# Designing a minibinder against an anti-sigma factor antagonist

The target is an anti-sigma factor antagonist from Actinomycetota, possibly one domain of the full protein.

Target sequence: MTPRARRMGPSRTAARRWSHRARPSDDVGGEMLEIQVEQSDDYTVCRPVGELDAYTVNQFRETLASFAGVPRLVIDLSLVPFMDSAGLGALIGGIRRARENDGEVAVACNRPTLTRLLHTTGFDRIVEVTETLDGAIDAVQAAGSPRD

Starting binder sequence: SKRREARRLQEEFTDAVLAVYDDPGLSREEKERRNEEIFEEYIPRLEEILGPESFEPLKEDLREVLFAFREMLKLQ

The two are predicted to dock like this:
């Protein structure tokens, strides 16, 4: 009997179906944050696109608050070129609220500067941080076993 | 610009908090006290730049950063 190797097909991120939170289509106004969302029966992915700072963070915080009750939340920072303490605080608050509702949370971050910030602050000791979205999805699925 | 100035102040805030966290000469209680002092120094300056409309949620965001550092100190 030959052991069957586990085989992953082509990247699933290329085929993901994203929905977008509405953002005003103002001609020049302040920069608004685009947030891409994927919701499935098993997990939710929140993927902000653009810089997370004091001018954009309210939308990110509100979006994370809307997912406080989901069982498995992935926050994908791969499209965030810059994040300051406002962004970090909103991220932490969203994770804490999700965990207070028994949710599992992981963060995908592929940028060395952001990854170093998360590591230096010890953030990666309170939440799983992976380099890829698929890694973060695996993390919330492994940690969020329904055997409770 | 106000946006760039706010980012600079928040970078200074983060650096100050990290410096306290990394200081082996401070007890946990001293680190917590120093971080509260840092918070109280930076909050009014950020409020002045950003205006009051969005400031209260930002204040809570920065408190979440301090909370995370406090939890990290407990894990040591």
């Amino acid at each position: 009997m030959t052991p069957r190797a586990r085989r992953m097909g082509p990247s699933r991120t290329a085929a993901r179906r994203w929905s977008h939170r509405a953002r005003p289509s103002d001609d020049v106004g302040g920069e608004m944050l685009e947030i891409q969302v994927e919701q499935s029966d098993d997990y939710t992915v929140c993927r902000p696109v653009g810089e997370l700072d004091a001018y954009t963070v309210n939308q990110f915080r509100e979006t994370l608050a809307s997912f406080a009750g989901v069982p498995r939340l992935v926050i994908d920072l791969s499209l965030v070129p810059f994040m300051d303490s406002a962004g970090l605080g909103a991220l932490i608050g969203g994770i804490r609220r999700a965990r207070e509702n028994d949710g599992e949370v992981a963060v995908a971050c592929n940028r060395p500067t952001l990854t170093r910030l998360l590591h230096t602050t010890g953030f990666d000791r309170i939440v799983e941080v992976t380099e890829t979205l698929d890694g973060a999805i695996d993390a919330v699925q492994a940690a969020g076993s329904p055997r409770d | 610009s106000k946006r760039r100035e706010a980012r600079r102040l928040q970078e200074e805030f983060t650096d100050a908090v990290l410096a306290v966290y990394d200081d082996p000469g401070l007890s946990r209680e001293e680190k917590e006290r120093r971080n509260e002092e840092i918070f109280e120094e930076y909050i009014p300056r950020l409020e002045e730049i950003l205006g009051p409309e969005s400031f209260e949620p930002l204040k809570e965001d920065l408190r979440e950063v301090l909370f995370a550092f406090r939890e990290m100190l407990k894990l040591q």

All structures and changes in binding described here are computed predictions, not laboratory measurements.

1. Lys2Thr shortens a residue in the binder's first helix, where the lysine only grazes target Tyr55. The edit is computed to be unfavorable, and the starting design remains the template, the best design so far on which the next mutant is built. The mutant cannot be placed on the target with confidence, which so faint a contact does not explain.

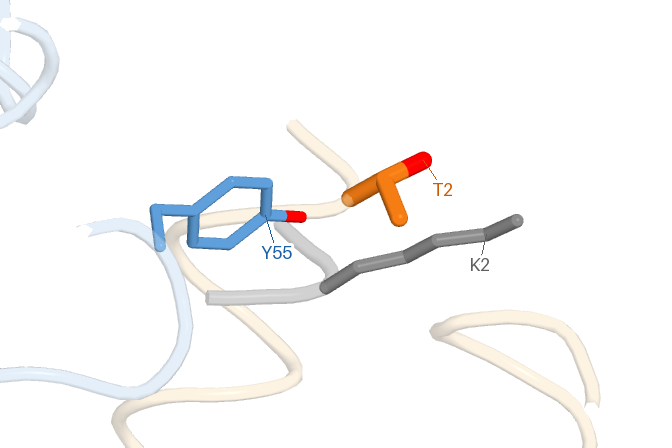
Lys2Thr is shown beside target Tyr55, with the old side chain in gray, the new one in orange and the target in blue. Here and below, any dashes link polar atoms that lie close in one sampled model; the discussion ignores those that don't recur across predictions.

2. Arg3Met replaces a first-helix arginine that forms salt bridges with target Glu31 and Asp53, and meets target Tyr55 through both packing and a backbone hydrogen bond. Affinity is expected to fall, so the template keeps Arg3. No reliable binding mode emerges. Methionine is long but uncharged, and probably leaves the two acidic side chains without a partner.

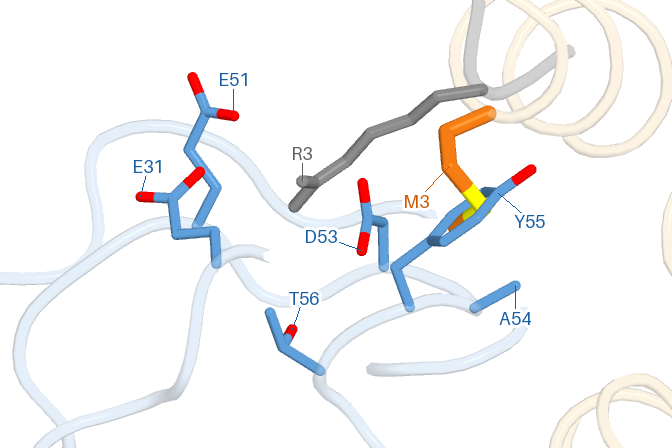
Arg3Met is laid onto the template's pose near target Glu31, Asp53 and Tyr55.

3. Asn35Asp puts a negative charge in the binder's second helix, at a position with no persistent target contact. The edit is computed to be favorable, and this mutant becomes the template. Asp35 makes no lasting contact either, while binder Arg3 loses its backbone hydrogen bond to target Tyr55 and binder Leu58 no longer rests on target Ala54. These contacts do not account for the gain.

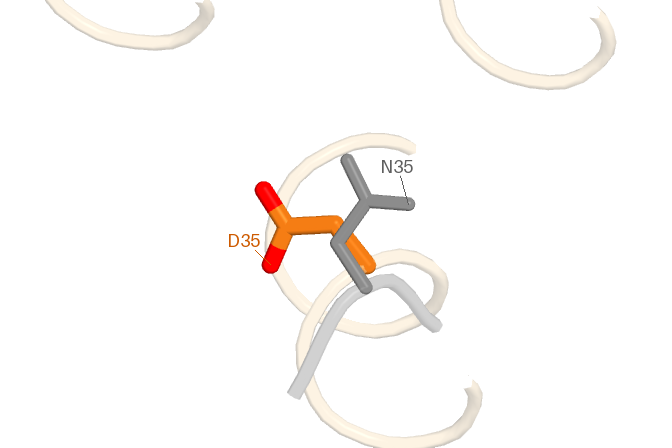
Asn35Asp is shown with no target residue near enough to draw.

4. Arg7Asn alters a first-helix arginine that pairs with target Glu51 and Asp53 and lies against target Phe82. It is expected to reduce affinity greatly and is not kept. The mutant's position on the target is uncertain. A short, neutral amide presumably supplies neither the reach nor the charge that suits this acidic patch.

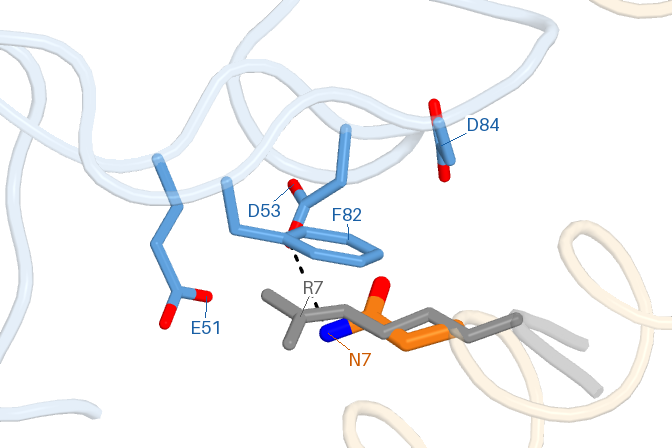
Arg7Asn appears with target Glu51, Asp53, Phe82 and Asp84.

5. Met72Leu exchanges one hydrophobic residue for another in the binder's third helix, where methionine touches target Gly122 and Arg125. The edit is expected to enhance affinity and joins Asp35 in the template. Leucine keeps both contacts and adds target Ile126. Its compact, branched side chain may fit this surface more closely, with less flexibility to lose on binding.

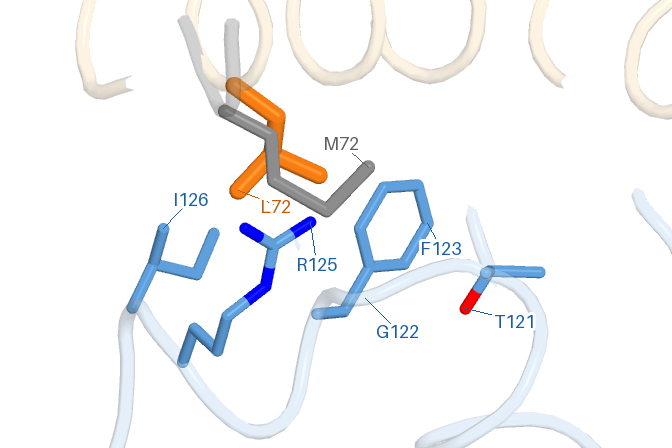
Met72Leu is drawn among target Gly122, Arg125 and Ile126.

6. Arg3Tyr puts an aromatic ring in place of the binder arginine that bridges target Glu31 and Asp53 and leans on target Tyr55. The result is computed to be strongly unfavorable, leaving the template unchanged. The mutant has no dependable placement. Although tyrosine can pack and donate a hydrogen bond, it probably cannot substitute for the positive charge.

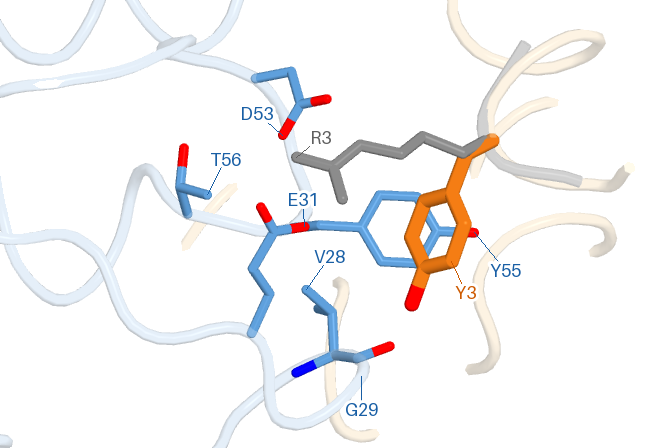
Arg3Tyr is superimposed on the template's pose beside target Gly29, Glu31, Asp53 and Tyr55.

7. Phe13Tyr adds a hydroxyl to a first-helix ring that just brushes target Ser85. A large reduction in affinity is expected, and Phe13 stays. The complex is no longer modelled with confidence. The light contact does not explain a loss this large, though the hydroxyl might be entering a space that offers it no polar partner.

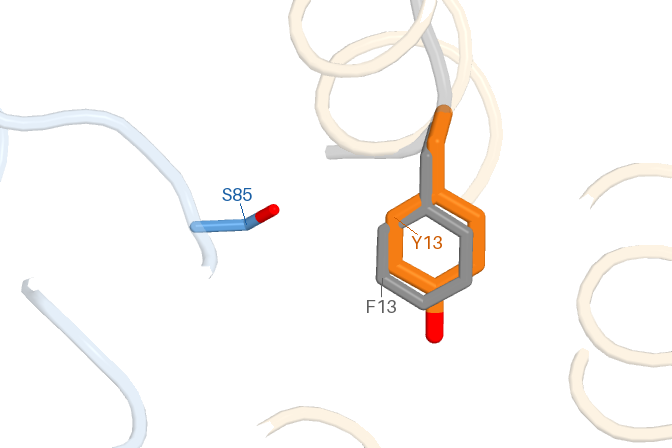
Phe13Tyr is overlaid on the template's pose next to target Ser85.

8. Arg3Gln substitutes a neutral amide for the binder arginine that engages target Glu31, Asp53 and Tyr55. This mutant is computed to be highly unfavorable and is set aside. Its binding mode is too uncertain to assign contacts. Glutamine can form hydrogen bonds but not salt bridges, which suggests that polarity alone is insufficient here.

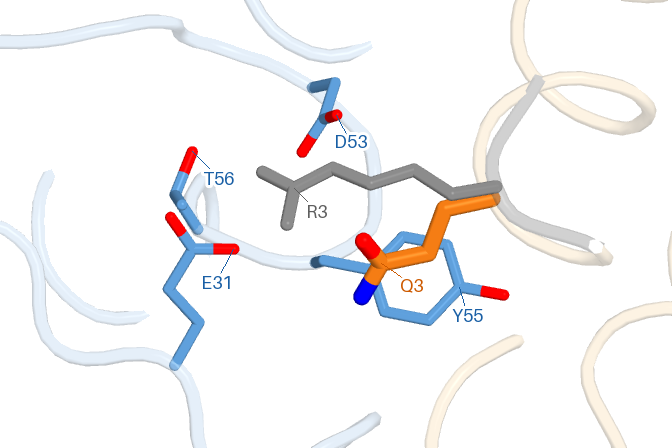
Arg3Gln is placed on the template's pose with target Glu31, Asp53, Tyr55 and Thr56.

9. Asp61Val changes a third-helix residue that forms a salt bridge with target Arg61 and sits against target Ala86, Gly89 and Ala90. The edit is expected to reduce affinity sharply, so the template retains aspartate. No trustworthy arrangement of the two chains results. Valine has no polar group and branches close to the backbone, so it may suit both the binder's helix and this close approach to the target poorly.

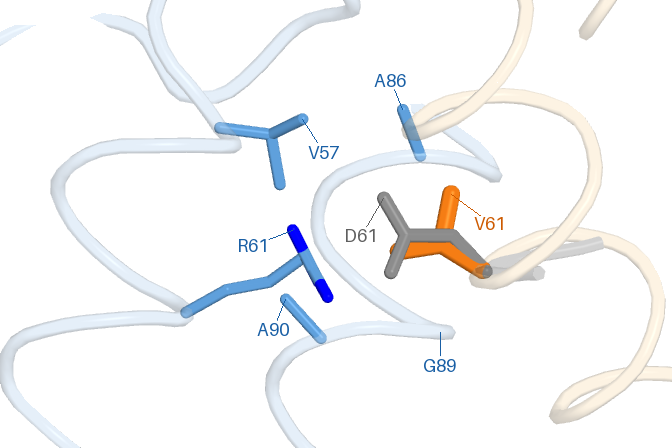
Asp61Val is shown facing target Val57, Arg61, Ala86, Gly89 and Ala90.

10. Ala68Met lengthens a third-helix side chain whose only contact is target Ile92. It is computed to be strongly favorable, and the template now carries Asn35Asp + Ala68Met + Met72Leu. Methionine still touches Ile92 and also reaches target Thr121, Phe123 and Ile126. The flexible, nonpolar chain appears to fill a largely hydrophobic recess that alanine is too short to occupy.

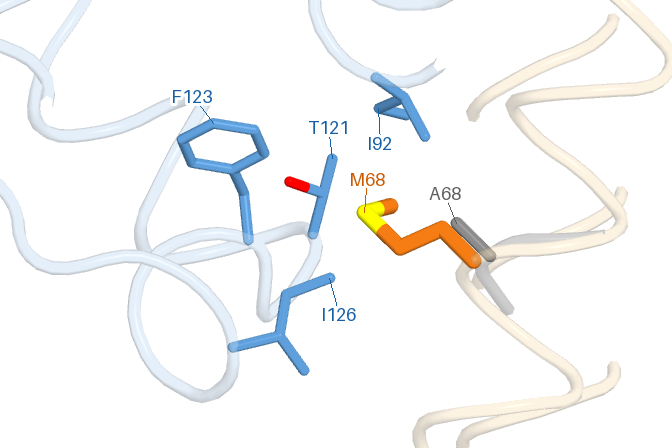
Ala68Met appears with target Ile92, Thr121, Phe123 and Ile126.

11. Leu72Phe enlarges the binder leucine that lies against target Gly122, Arg125 and Ile126. Affinity is expected to drop steeply, and leucine is retained. Phenylalanine keeps Gly122 and Arg125 but misses Ile126. Elsewhere, binder Arg3 regains its backbone hydrogen bond to target Tyr55, and binder Asp61 loses target Ala86. Since methionine also misses Ile126, shape seems to matter more than bulk at this position.

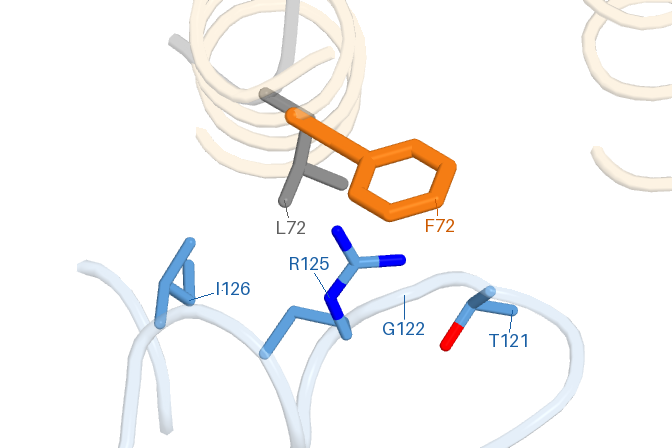
Leu72Phe is drawn beside target Thr121, Gly122, Arg125 and Ile126.

12. Ser54Pro places a proline early in the binder's third helix, where serine has no regular contact with the target. The edit is computed to be about neutral and is not carried forward. Proline lightly touches target Asn58, while binder Asp61 loses its packing against target Ala86. Proline is often tolerated near the start of a helix, where a backbone NH is not needed for helical hydrogen bonding, and that may apply here.

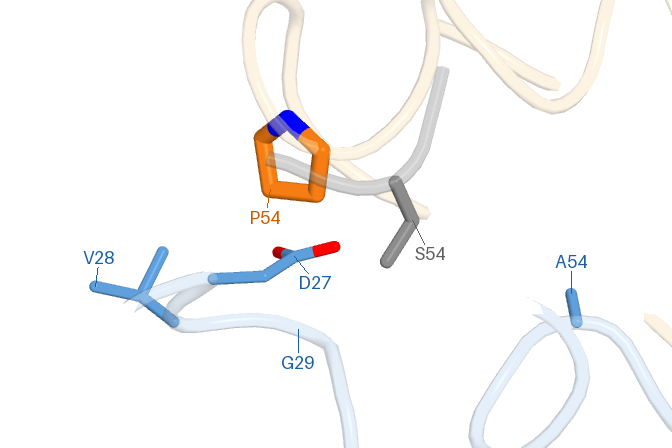
Ser54Pro is shown with target Asp27, Val28, Gly29 and Ala54.

13. Leu75Gln makes a residue near the binder's C terminus polar, replacing a leucine that skims target Arg125 and Ile126. Little change in affinity is expected, and the template stands. Glutamine holds no consistent contact, so the leucine's marginal packing probably contributes little.

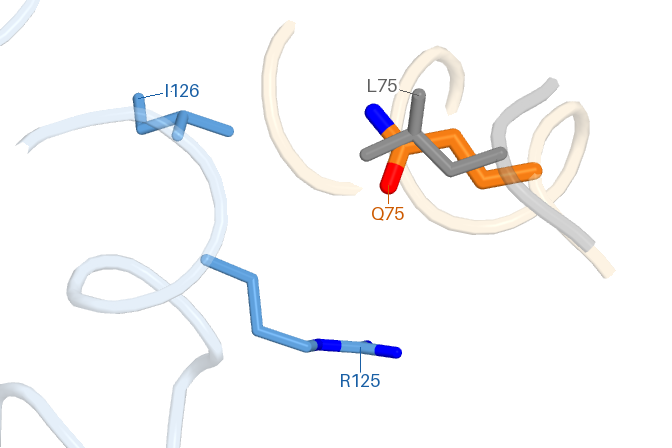
Leu75Gln appears near target Arg125 and Ile126.

14. Arg7Ala truncates the binder arginine that forms salt bridges with target Glu51 and Asp53 and packs against Asp53 and Phe82. The truncation is computed to be unfavorable, so Arg7 remains. Alanine keeps only a glancing contact with target Phe82, again pointing to the value of charge and reach. The penalty is milder than for asparagine, but the templates differ, so the two replacements cannot be ranked directly.

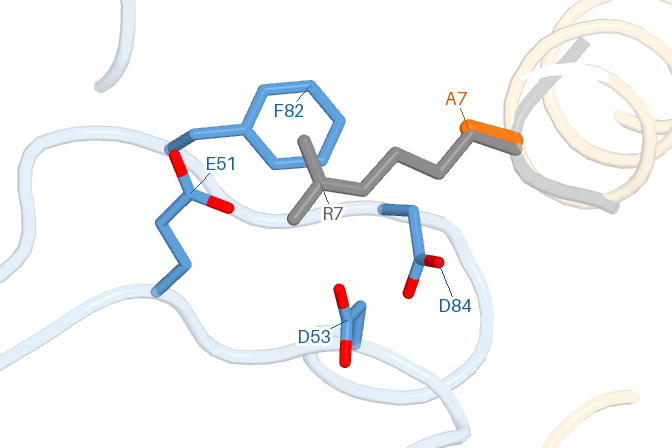
Arg7Ala is drawn with target Glu51, Asp53, Phe82 and Asp84.

15. Met68Ser puts a small polar residue where the binder's methionine meets target Ile92, Thr121, Phe123 and Ile126. It is expected to reduce affinity greatly, and the template keeps methionine. Serine touches only Ile92, as alanine does. The agreement between these two short side chains supports the inference that filling the recess is what helps.

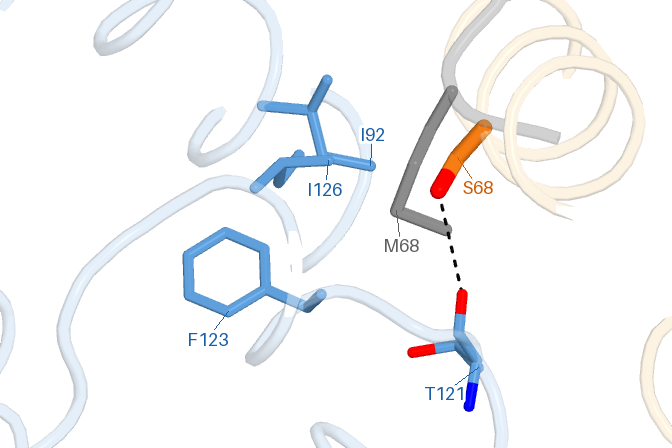
Met68Ser is shown among target Ile92, Thr121, Phe123 and Ile126.

16. Asp61Gln removes the charge from the binder residue that pairs with target Arg61 and rests on target Ala86, Gly89 and Ala90. The computed effect is roughly neutral, and aspartate stays. Glutamine loses the salt bridge but keeps the packing, adds target Val57 and forms a hydrogen bond to the backbone of Ala90. Binder Leu58 also regains target Ala54. These gains may offset the lost ion pair in a way valine cannot, although valine is assessed on an earlier template.

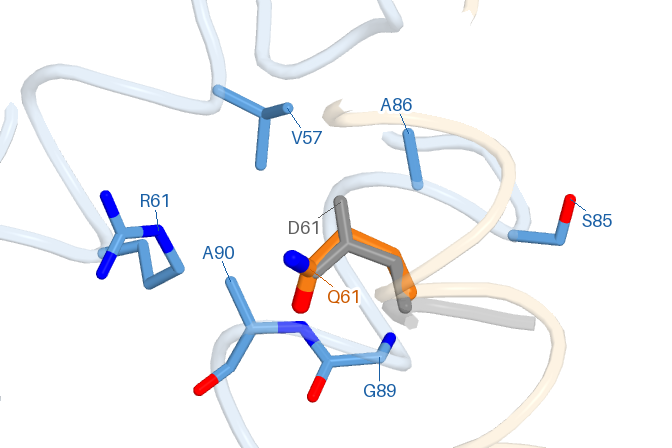
Asp61Gln appears opposite target Val57, Arg61, Ala86, Gly89 and Ala90.

17. Arg3Gln is now made on the template containing Met68, where binder Arg3 still bridges target Glu31 and Asp53 and lies on target Tyr55. The edit is computed to be unfavorable and is dropped. Glutamine forms a hydrogen bond with Asp53 and stays against Tyr55, but both salt bridges disappear, and binder Asp61 loses target Ala90. Better anchoring by Met68 may explain why the loss is smaller than in mutant 8.

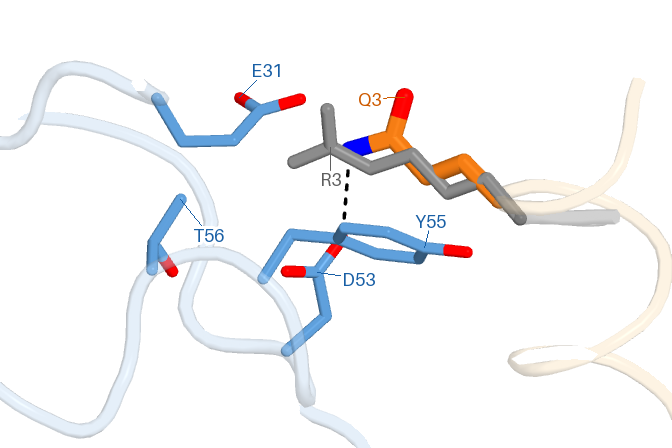
Arg3Gln is drawn beside target Glu31, Asp53, Tyr55 and Thr56.

18. Leu18Phe introduces a ring in the binder's first helix, where leucine rests against target Thr120. Affinity is expected to stay about the same, and the edit is not adopted. Phenylalanine makes only faint contact with Thr120, so its extra surface apparently finds nothing more to cover.

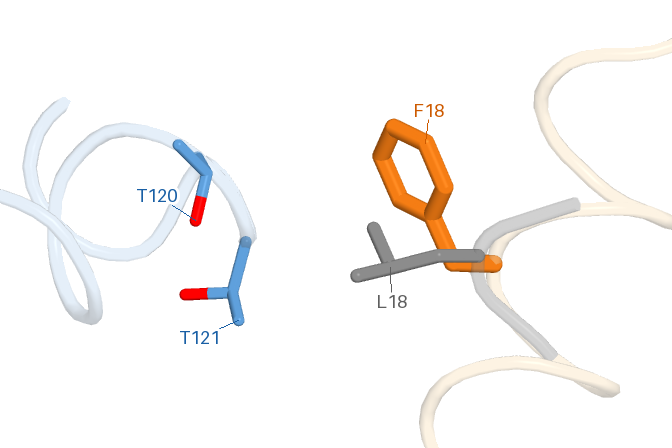
Leu18Phe is shown next to target Thr120 and Thr121.

The best design overall is Asn35Asp + Ala68Met + Met72Leu. It has a confidently modelled interface, and its edits together are expected to enhance affinity greatly over the starting design.

Final binder sequence: SKRREARRLQEEFTDAVLAVYDDPGLSREEKERRDEEIFEEYIPRLEEILGPESFEPLKEDLREVLFMFRELLKLQ

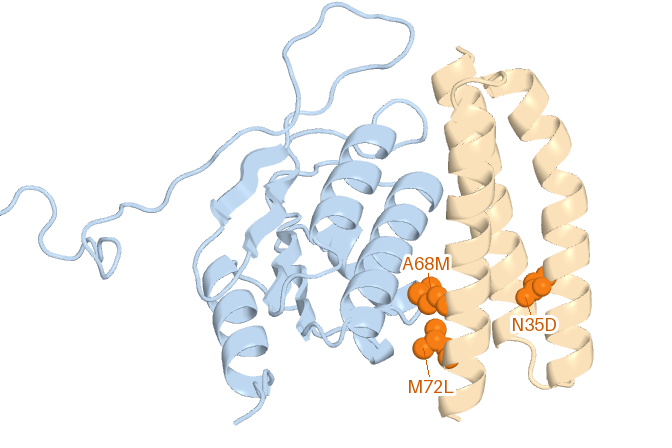
The final complex is shown with the target in pale blue, the binder in pale orange and the side chains that differ from the start as orange spheres.

Against this target, the predictions favor a binder that combines positive charge at one patch with well-fitted hydrophobic side chains at another. Binder Arg3 and Arg7 serve the acidic patch of target Glu31, Glu51 and Asp53, while packing against target Tyr55 and Phe82. Every replacement tried for either arginine is uncharged, and each is expected to reduce affinity. At the hydrophobic patch, binder position 68 favors a long nonpolar chain such as methionine, reaching target Ile92, Phe123 and Ile126, and position 72 favors leucine over methionine or phenylalanine.

Between the patches, the predictions favor a polar residue at binder position 61, either aspartate or glutamine. They also prefer binder Lys2, Phe13 and Asp35 to the alternatives tried, for reasons the contacts leave open, and are indifferent to the edits at positions 18, 54 and 75. Binder Gln10, Leu50, Leu58, Leu62, Glu64, Val65 and Phe69 complete the modelled interface, but their preferences are untested. The main changes to avoid, on these predictions, are loss of charge at binder position 3 or 7, tyrosine at 13, valine at 61, a small side chain at 68 and phenylalanine at 72.